# Substitutions in a nanobody against UPF0235 protein BEH94_00945

The site on UPF0235 protein BEH94_00945, from an unclassified Candidatus Altiarchaeales organism, posed a mixed chemical problem. A strand and a loop offered polar backbone groups beside a helix bearing hydrophobic side chains. A binder covering such a surface must fit the oily parts while replacing the hydrogen bonds that the polar parts made with water.

Target sequence: MLEALKQSKSGTLIDIEVVPNSKKESMEYDSWTQRIKVKIKEPAVKGKANAGIIKKFTKLFGRCEIKIVSGNLSRKKTLLVSGGEVENISGILFNEIQRPEFSKQKPV

Starting nanobody: QVQLVESGGGLVQAGGSLRLSCAASGRTSGLAMMAWFRQAPGKEREFVAAVVLPDRTFYADSVKGRFTISRDNAKNTVFLQMNSLKPEDTAVYYCAASGILSGVTSPSSYDYWGQGTQVTVSS

Backbone model:
């Protein structure tokens, strides 16, 4: 399990770092910072990056509520995936990072 | 930052074995992926095997069942045990590493590279 993830009573906590204004959306793990690096197309203004992050992770997990529990005004954020079991969330993230088009995920 | 040094290459008869070592030094505590790639003359560098955080291994189809990758975390050393070697395994073998976990089989995912060690398998 990546060190970016922690099990909590309310679900799974995920430490991320947001890279806004990216040409392509992608997800990777930075082991130096122990954060999931998330590249998004949204600009870093007026909460658009936060909305983009919530949308991206909501689509990825499907049925879990996603909240930003730390870092609303920072590129370094912590998310809560409500009701998410850490092993399941870890597996989904690992597969997303390792897909043959791992850096080219597009909304469906 | 991170330096990688390969050793263990050489000349071996088909059907033989070699064990490659890759010693990592420098800022090694945060490495997320360590891998072996190989390049034969006139060909593109190709993925061979990797160890990836947290505890996963990956193999190219051409080496599955013959090669085994392992990691000694205490010494930041990665090994490639190569058994049942074939002439087509002849290549320069490169050790690679990254602090970023991303596409494991892509050379562009790796920031640090060794100088390579020659493996020659004669028939």
């Amino acid at each position: 399990m990546l060190e970016a993830l922690k099990q909590s009573k309310s679900g799974t906590l995920i430490d991320i770092e947001v890279v806004p204004n990216s040409k392509k959306e992608s997800m990777e793990y930075d082991s130096w910072t122990q954060r999931i690096k998330v590249k998004i197309k949204e600009p870093a203004v007026k909460g658009k990056a936060n909305a983009g992050i919530i949308k991206k992770f909501t689509k990825l997990f499907g049925r879990c509520e996603i909240k930003i529990v730390s870092g609303n005004l920072s590129r370094k954020k912590t998310l809560l995936v409500s009701g998410g079991e850490v092993e399941n969330i870890s597996g989904i993230l690992f597969n997303e990072i390792q897909r043959p088009e791992f850096s080219k995920q597009k909304p469906v | 930052q991170v330096q990688l040094v390969e050793s263990g290459g050489g000349l071996v008869q088909a059907g033989g074995s070699l064990r490659l070592s890759c010693a990592a030094s420098g800022r090694t505590s945060g490495l997320a992926m360590m891998a072996w790639f190989r390049q034969a003359p006139g060909k593109e560098r190709e993925f061979v095997a990797a160890v990836v955080l947290p505890d996963r291994t990956f193999y190219a189809d051409s080496v599955k069942g013959r090669f085994t990758i392992s990691r000694d975390n205490a010494k930041n050393t990665v090994f490639l045990q190569m058994n049942s070697l074939k002439p087509e395994d002849t290549a320069v073998y490169y050790c690679a590493a990254s602090g970023i976990l991303s596409g494991v089989t892509s050379p562009s995912s790796y920031d640090y590279w060794g100088q390579g060690t020659q493996v020659t398998v004669s028939s």

All structures and binding effects here came from computation rather than measurement. Each candidate was made from, and compared with, the working design, meaning the best so far. Numbering is sequential along each chain, not an antibody scheme, and residues are the nanobody's unless assigned to the target. CDR1, CDR2 and CDR3 are its binding loops.

## Leucine 53 to tryptophan

Leu53, in CDR2, grazed the target's Leu2, Tyr29, Ser31 and Phe94. Tryptophan left the nanobody a far weaker predicted binder, with no reliable placement on the target. Its large ring probably did not fit among those residues.

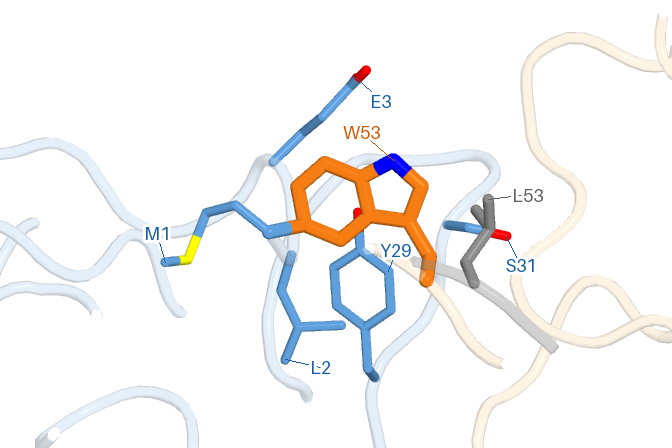
Leucine 53 (gray) to tryptophan (orange), with target residues including Leu2, Tyr29 and Ser31 in blue. These views use one predicted model apiece and draw its polar contacts as dashes; the text counts only contacts that most of the models share.

## Arginine 27 to isoleucine, leucine 31 to glycine

Both original CDR1 residues rested against the target's Trp32. Our model suggested that the substitutions severely hindered recognition. No dependable complex emerged. Shorter side chains may have uncovered that ring, though the effects could not be separated.

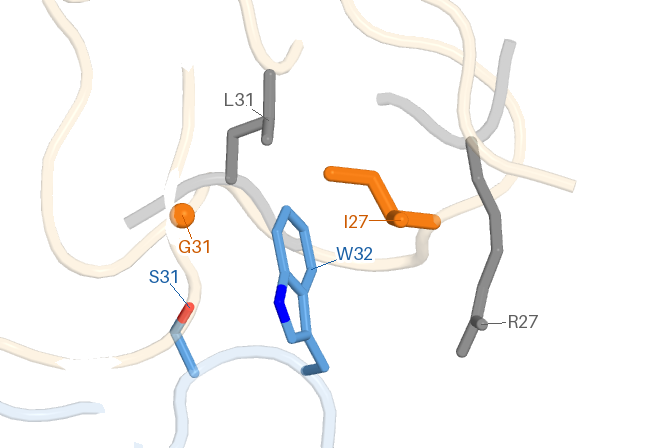
Arginine 27 to isoleucine and leucine 31 to glycine, beside target Ser31 and Trp32.

## Arginine 27 to valine

This candidate changed only Arg27, which lay against the target's Trp32. The substitution greatly compromised predicted affinity and left the binding geometry uncertain. Valine presumably lacked the reach that lets arginine cover an aromatic ring.

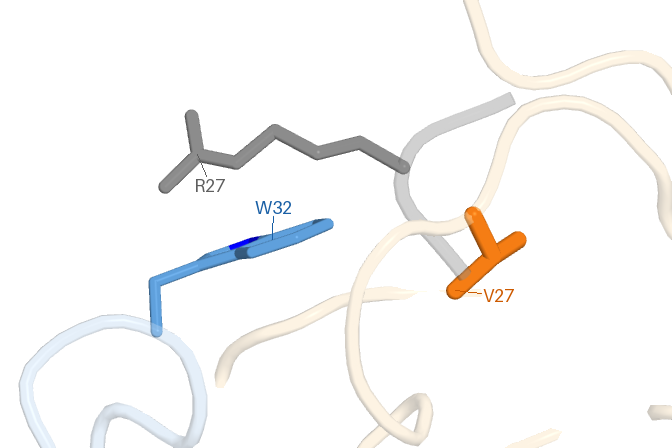
Arginine 27 to valine, beside target Trp32.

## Glycine 99 to threonine, leucine 101 to arginine

In CDR3, Gly99 and Leu101 hydrogen-bonded backbone to backbone with the target's Ser31 and Tyr29, respectively. Leu101 also nestled against target Tyr29 and Ile97. The pair made a much weaker predicted binder, without a trustworthy pose. Charge in a hydrophobic patch, or branching beside the paired backbones, could have been responsible.

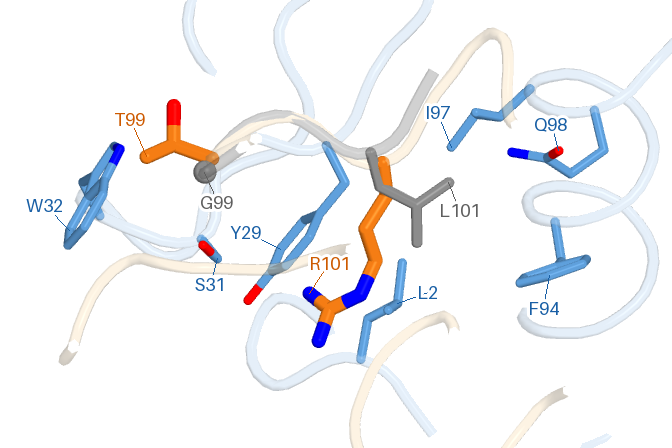
Glycine 99 to threonine and leucine 101 to arginine, laid onto the earlier pose near target Tyr29, Ser31 and Ile97.

## Leucine 31 to asparagine

Leu31 supplied a hydrophobic contact with the target's Trp32. Our model suggested that asparagine hindered recognition, and the complex could not be placed reliably. A small polar amide probably covered the ring poorly. The starting nanobody remained the working design.

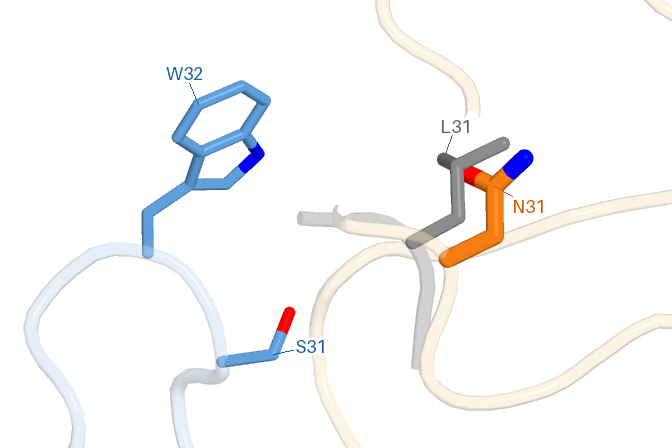
Leucine 31 to asparagine, beside target Ser31 and Trp32.

## Glycine 103 to leucine

Gly103, in CDR3, only brushed Ile97 and Gln98 on the target's helix. The substitution boosted predicted affinity and entered the working design. Leu103 settled against target Gln98, the pose shifted, and Leu101 gained contact with target Met1. The added surface, the repositioning or both may have helped.

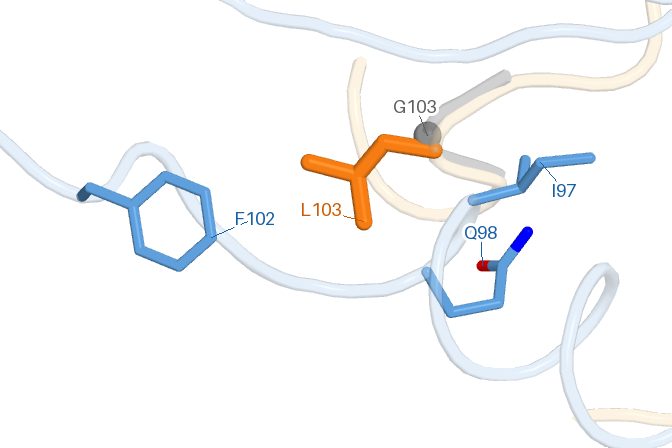
Glycine 103 to leucine, near target Ile97, Gln98 and Phe102.

## Leucine 31 to asparagine, with Leu103 present

In the shifted pose, Leu31 merely skimmed the target's Ser31. Asparagine left the nanobody an about equally good predicted binder and was not kept. It made the same glancing contact. Leucine had apparently become dispensable once it no longer rested on target Trp32, illustrating how a substitution's cost can depend on the pose.

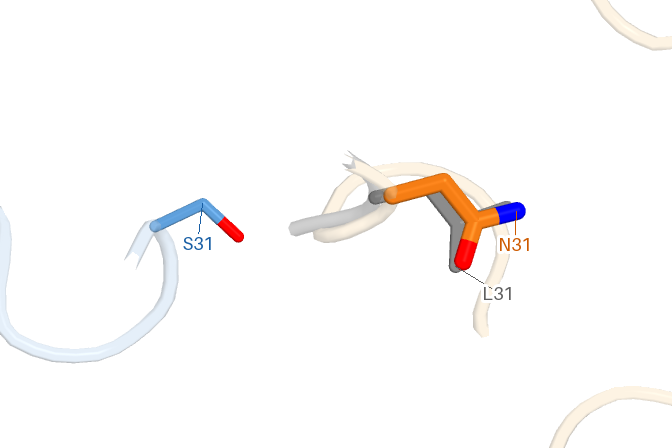
Leucine 31 to asparagine, beside target Ser31.

## Leucine 101 to serine

Leu101 now sat among the target's Met1, Tyr29, Phe94 and Ile97, retaining its backbone bond to that tyrosine. Our model suggested that serine severely hindered recognition, and no convincing pose remained. Serine can offer the same backbone bond, so lost hydrophobic packing was the likely cause.

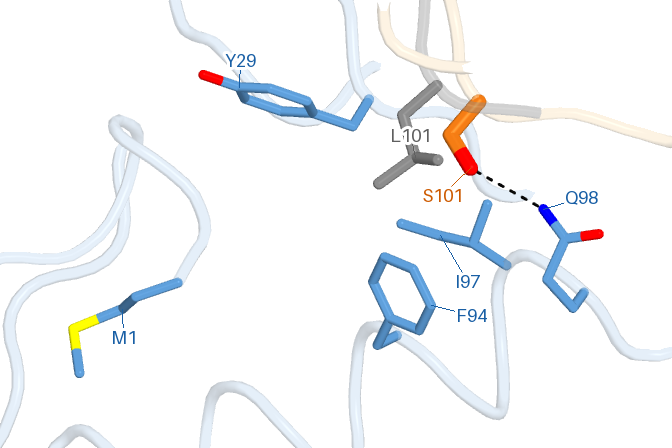
Leucine 101 to serine, among target Met1, Tyr29, Phe94 and Ile97.

## Glycine 99 to alanine

Gly99 held the target's Ser31 through backbone hydrogen bonds. The alanine substitution left predicted affinity about unchanged and was not adopted. Ala99 kept those bonds and added contact with target Trp32. There seemed to be room for a methyl group, but little reward.

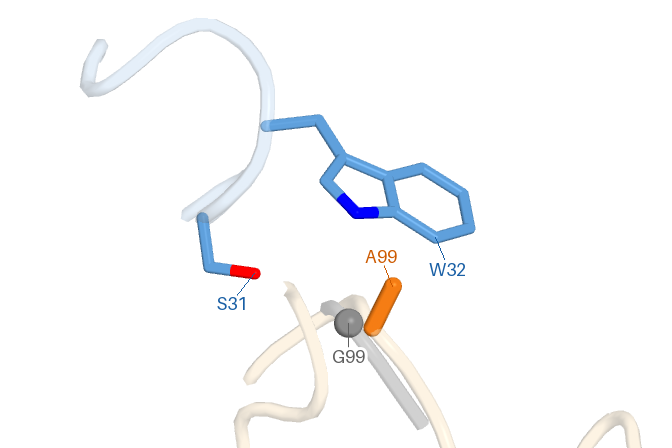
Glycine 99 to alanine, beside target Ser31 and Trp32.

## Glycine 30 to lysine, phenylalanine 58 to methionine, glycine 99 to serine

Gly30 in CDR1 and Gly99 both hydrogen-bonded to the target's Ser31, while Phe58 in CDR2 leaned on target Phe94. Together the substitutions made a far stronger predicted binder, which became the working design.

The new residues preserved those interactions, and Ser99 added packing against target Trp32. Replacing two glycines may have steadied the loops, and flexible methionine may have fitted the target's ring better, but no single substitution could be credited.

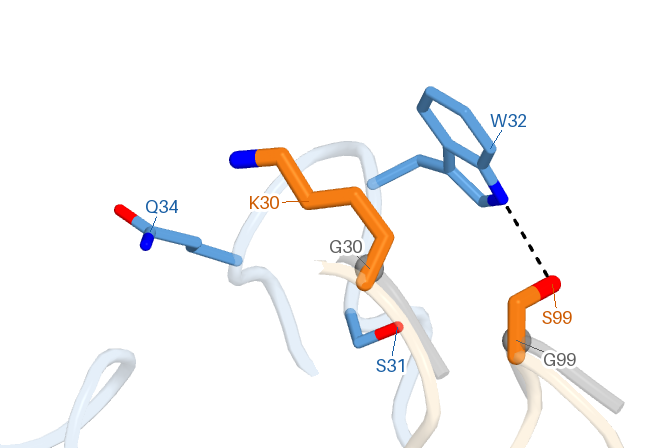
Glycine 30 to lysine and glycine 99 to serine, near target Ser31, Trp32 and Gln34.

## Leucine 31 to glutamine, valine 52 to tryptophan, isoleucine 100 to tyrosine

Leu31 grazed target Ser31, Val52 in CDR2 met target Phe94, and Ile100 in CDR3 lay across target Glu28 and Asp30. Our model suggested that this combination greatly hindered recognition, leaving no reliable contacts to inspect. Crowding by either new aromatic ring was plausible, since position 31 had recently tolerated an amide.

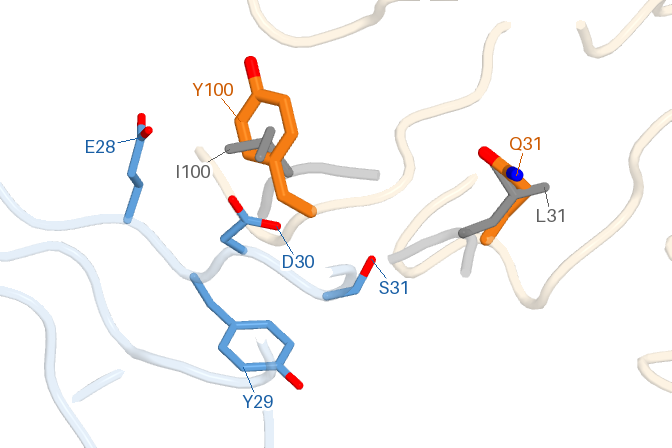
Leucine 31 to glutamine and isoleucine 100 to tyrosine, laid onto the earlier pose near target Glu28, Asp30 and Ser31.

## Arginine 27 to tryptophan, leucine 31 to glutamine

Arg27 still covered the target's Trp32, and Leu31 lightly touched target Ser31. The substitutions roughly spared predicted affinity and were not retained. Gln31 kept the light contact, while Trp27 found no steady partner. Ser99 lost its packing on target Trp32 as Ser29 moved against that ring, perhaps compensating for the missing arginine.

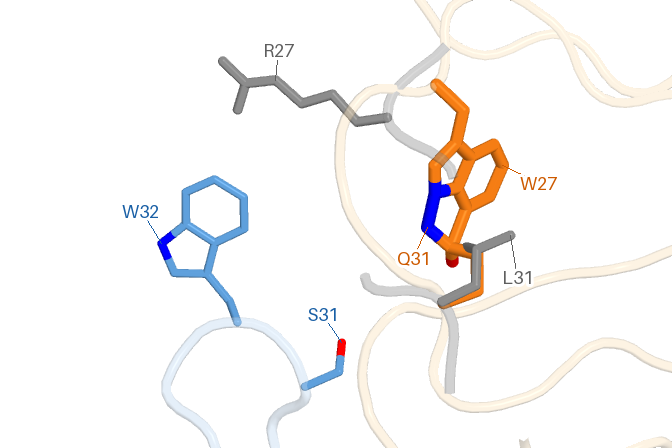
Arginine 27 to tryptophan and leucine 31 to glutamine, beside target Ser31 and Trp32.

## Methionine 34 to threonine

Met34, in CDR1, had no persistent contact with the target. Threonine left the nanobody a stronger predicted binder and was carried forward. Thr34 made no lasting contact either, and Ser99 lost its packing against target Trp32. The contacts did not explain the gain.

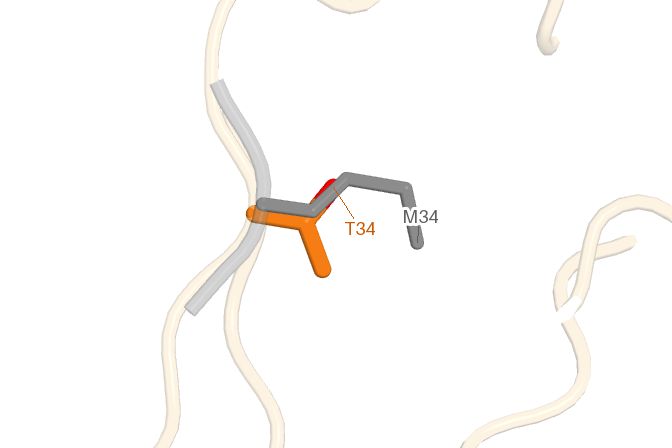
Methionine 34 to threonine, with no target residue close enough to draw.

## Serine 99 to glycine, serine 106 to glycine, serine 109 to threonine

Within CDR3, Ser99 bonded to target Ser31, Ser106 brushed target Gln105, and Ser109 had no steady partner on the target. Our model suggested that these substitutions severely hindered recognition, with no dependable pose. Two added glycines may have loosened the loop, although earlier designs had docked with Gly99 and no substitution was isolated here.

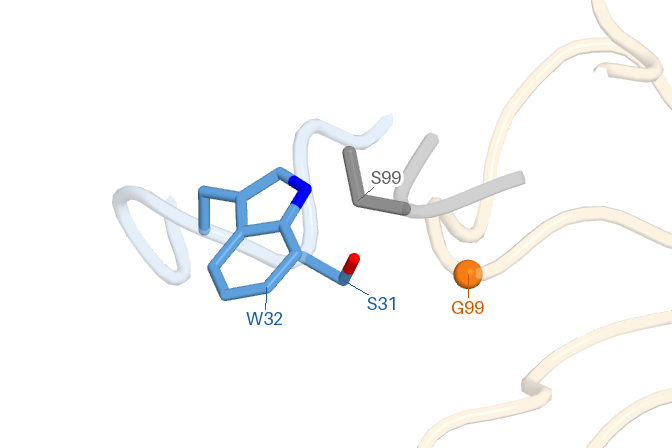
Serine 99 to glycine, beside target Ser31 and Trp32.

## Alanine 32 to valine, leucine 103 to arginine

Ala32, in CDR1, skimmed target Ser31, while Leu103 rested on target Gln98. The pair boosted predicted affinity, and both joined the working design. Val32 lightly touched target Tyr29 and Ser31, Arg103 lay against target Pro100, and Ser99 gained a hydrogen bond to target Trp32. Arginine's longer reach or valine's extra bulk may have improved the fit.

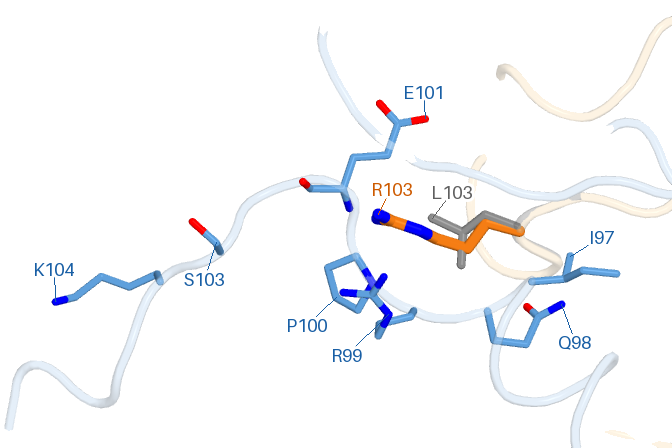
Leucine 103 to arginine, near target Gln98, Pro100 and Glu101.

## Serine 102 to tryptophan

Ser102, in CDR3, hydrogen-bonded through its backbone to the target's Gln98. Tryptophan left the nanobody a weaker predicted binder. The bond survived, Trp102 met target Glu28, and Val32 pressed against target Tyr29. These added contacts did not explain the loss, though shielding a charged glutamate from water may have been costly.

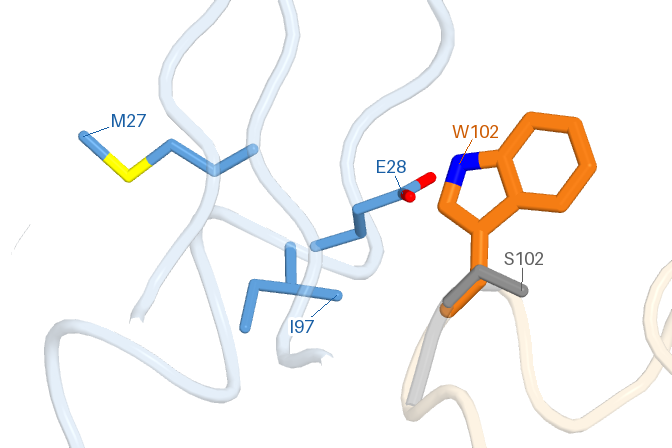
Serine 102 to tryptophan, near target Met27, Glu28 and Ile97.

## Lysine 30 to aspartate

Lys30 now lay against the target's Ser31 and Trp32, besides bonding to that serine through its backbone. Our model suggested that aspartate hindered recognition. Asp30 kept only the backbone bond, and Ser99 lost its hydrogen bond to target Trp32. Aspartate was probably too short to cover the loop, and its charge may have suited the nearby acidic strand poorly.

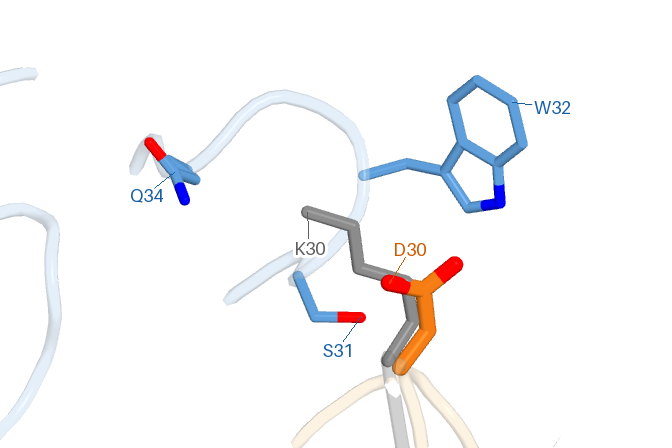
Lysine 30 to aspartate, near target Ser31, Trp32 and Gln34.

## Proline 54 to serine, serine 99 to methionine, serine 102 to glycine

Pro54, in CDR2, rested on target Leu2. Ser99 hydrogen-bonded to target Ser31 and Trp32, and Ser102 to target Gln98. The substitutions compromised predicted affinity and were dropped. The backbone bonds persisted, but Ser54 made no steady contact, Met99 traded the bond to target Trp32 for packing, and Val104 came off target Phe94. Any of these losses could have contributed.

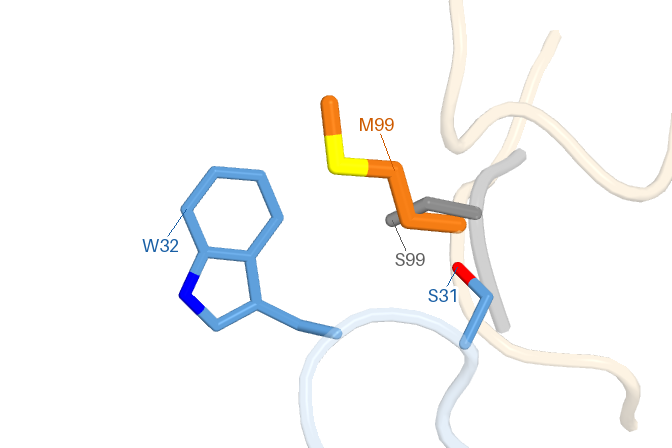
Serine 99 to methionine, beside target Ser31 and Trp32.

## The final design and what the target wants

The best design carried glycine 30 to lysine, alanine 32 to valine, methionine 34 to threonine, phenylalanine 58 to methionine, glycine 99 to serine and glycine 103 to arginine. It had a confidently modelled interface and was predicted to bind far better than the starting nanobody.

Final sequence: QVQLVESGGGLVQAGGSLRLSCAASGRTSKLVMTAWFRQAPGKEREFVAAVVLPDRTMYADSVKGRFTISRDNAKNTVFLQMNSLKPEDTAVYYCAASSILSRVTSPSSYDYWGQGTQVTVSS

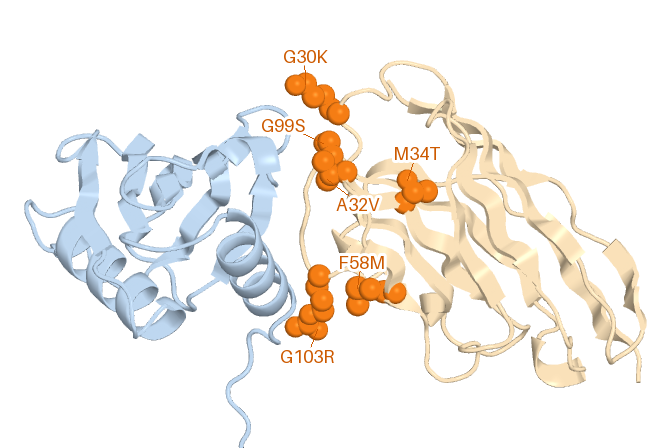
The final complex, with the target pale blue, the nanobody pale orange and side chains that differ from the start as orange spheres.

The predictions favored a CDR3 whose backbone bonded to target Ser31 from position 99, to target Tyr29 from 101, and to target Gln98 from 102 and 104. Hydrophobic packing surrounded these bonds, notably Leu101 against target Tyr29, Phe94 and Ile97. Val52, Arg56, Met58 and Val104 also enclosed target Phe94, while Ile100 covered the strand and Pro54 met target Leu2.

Around that core, the favored design placed long side chains at 27 and 30 against target Trp32, a small hydrogen-bonding serine at 99, and arginine at 103 reaching target Pro100. Threonine was preferred to methionine at 34. The predictions argued against polar residues at 101, tryptophan at 53 or 102, aspartate at 30 and valine at 27, and more tentatively against aromatic bulk at 52 or 100 and extra glycines in CDR3.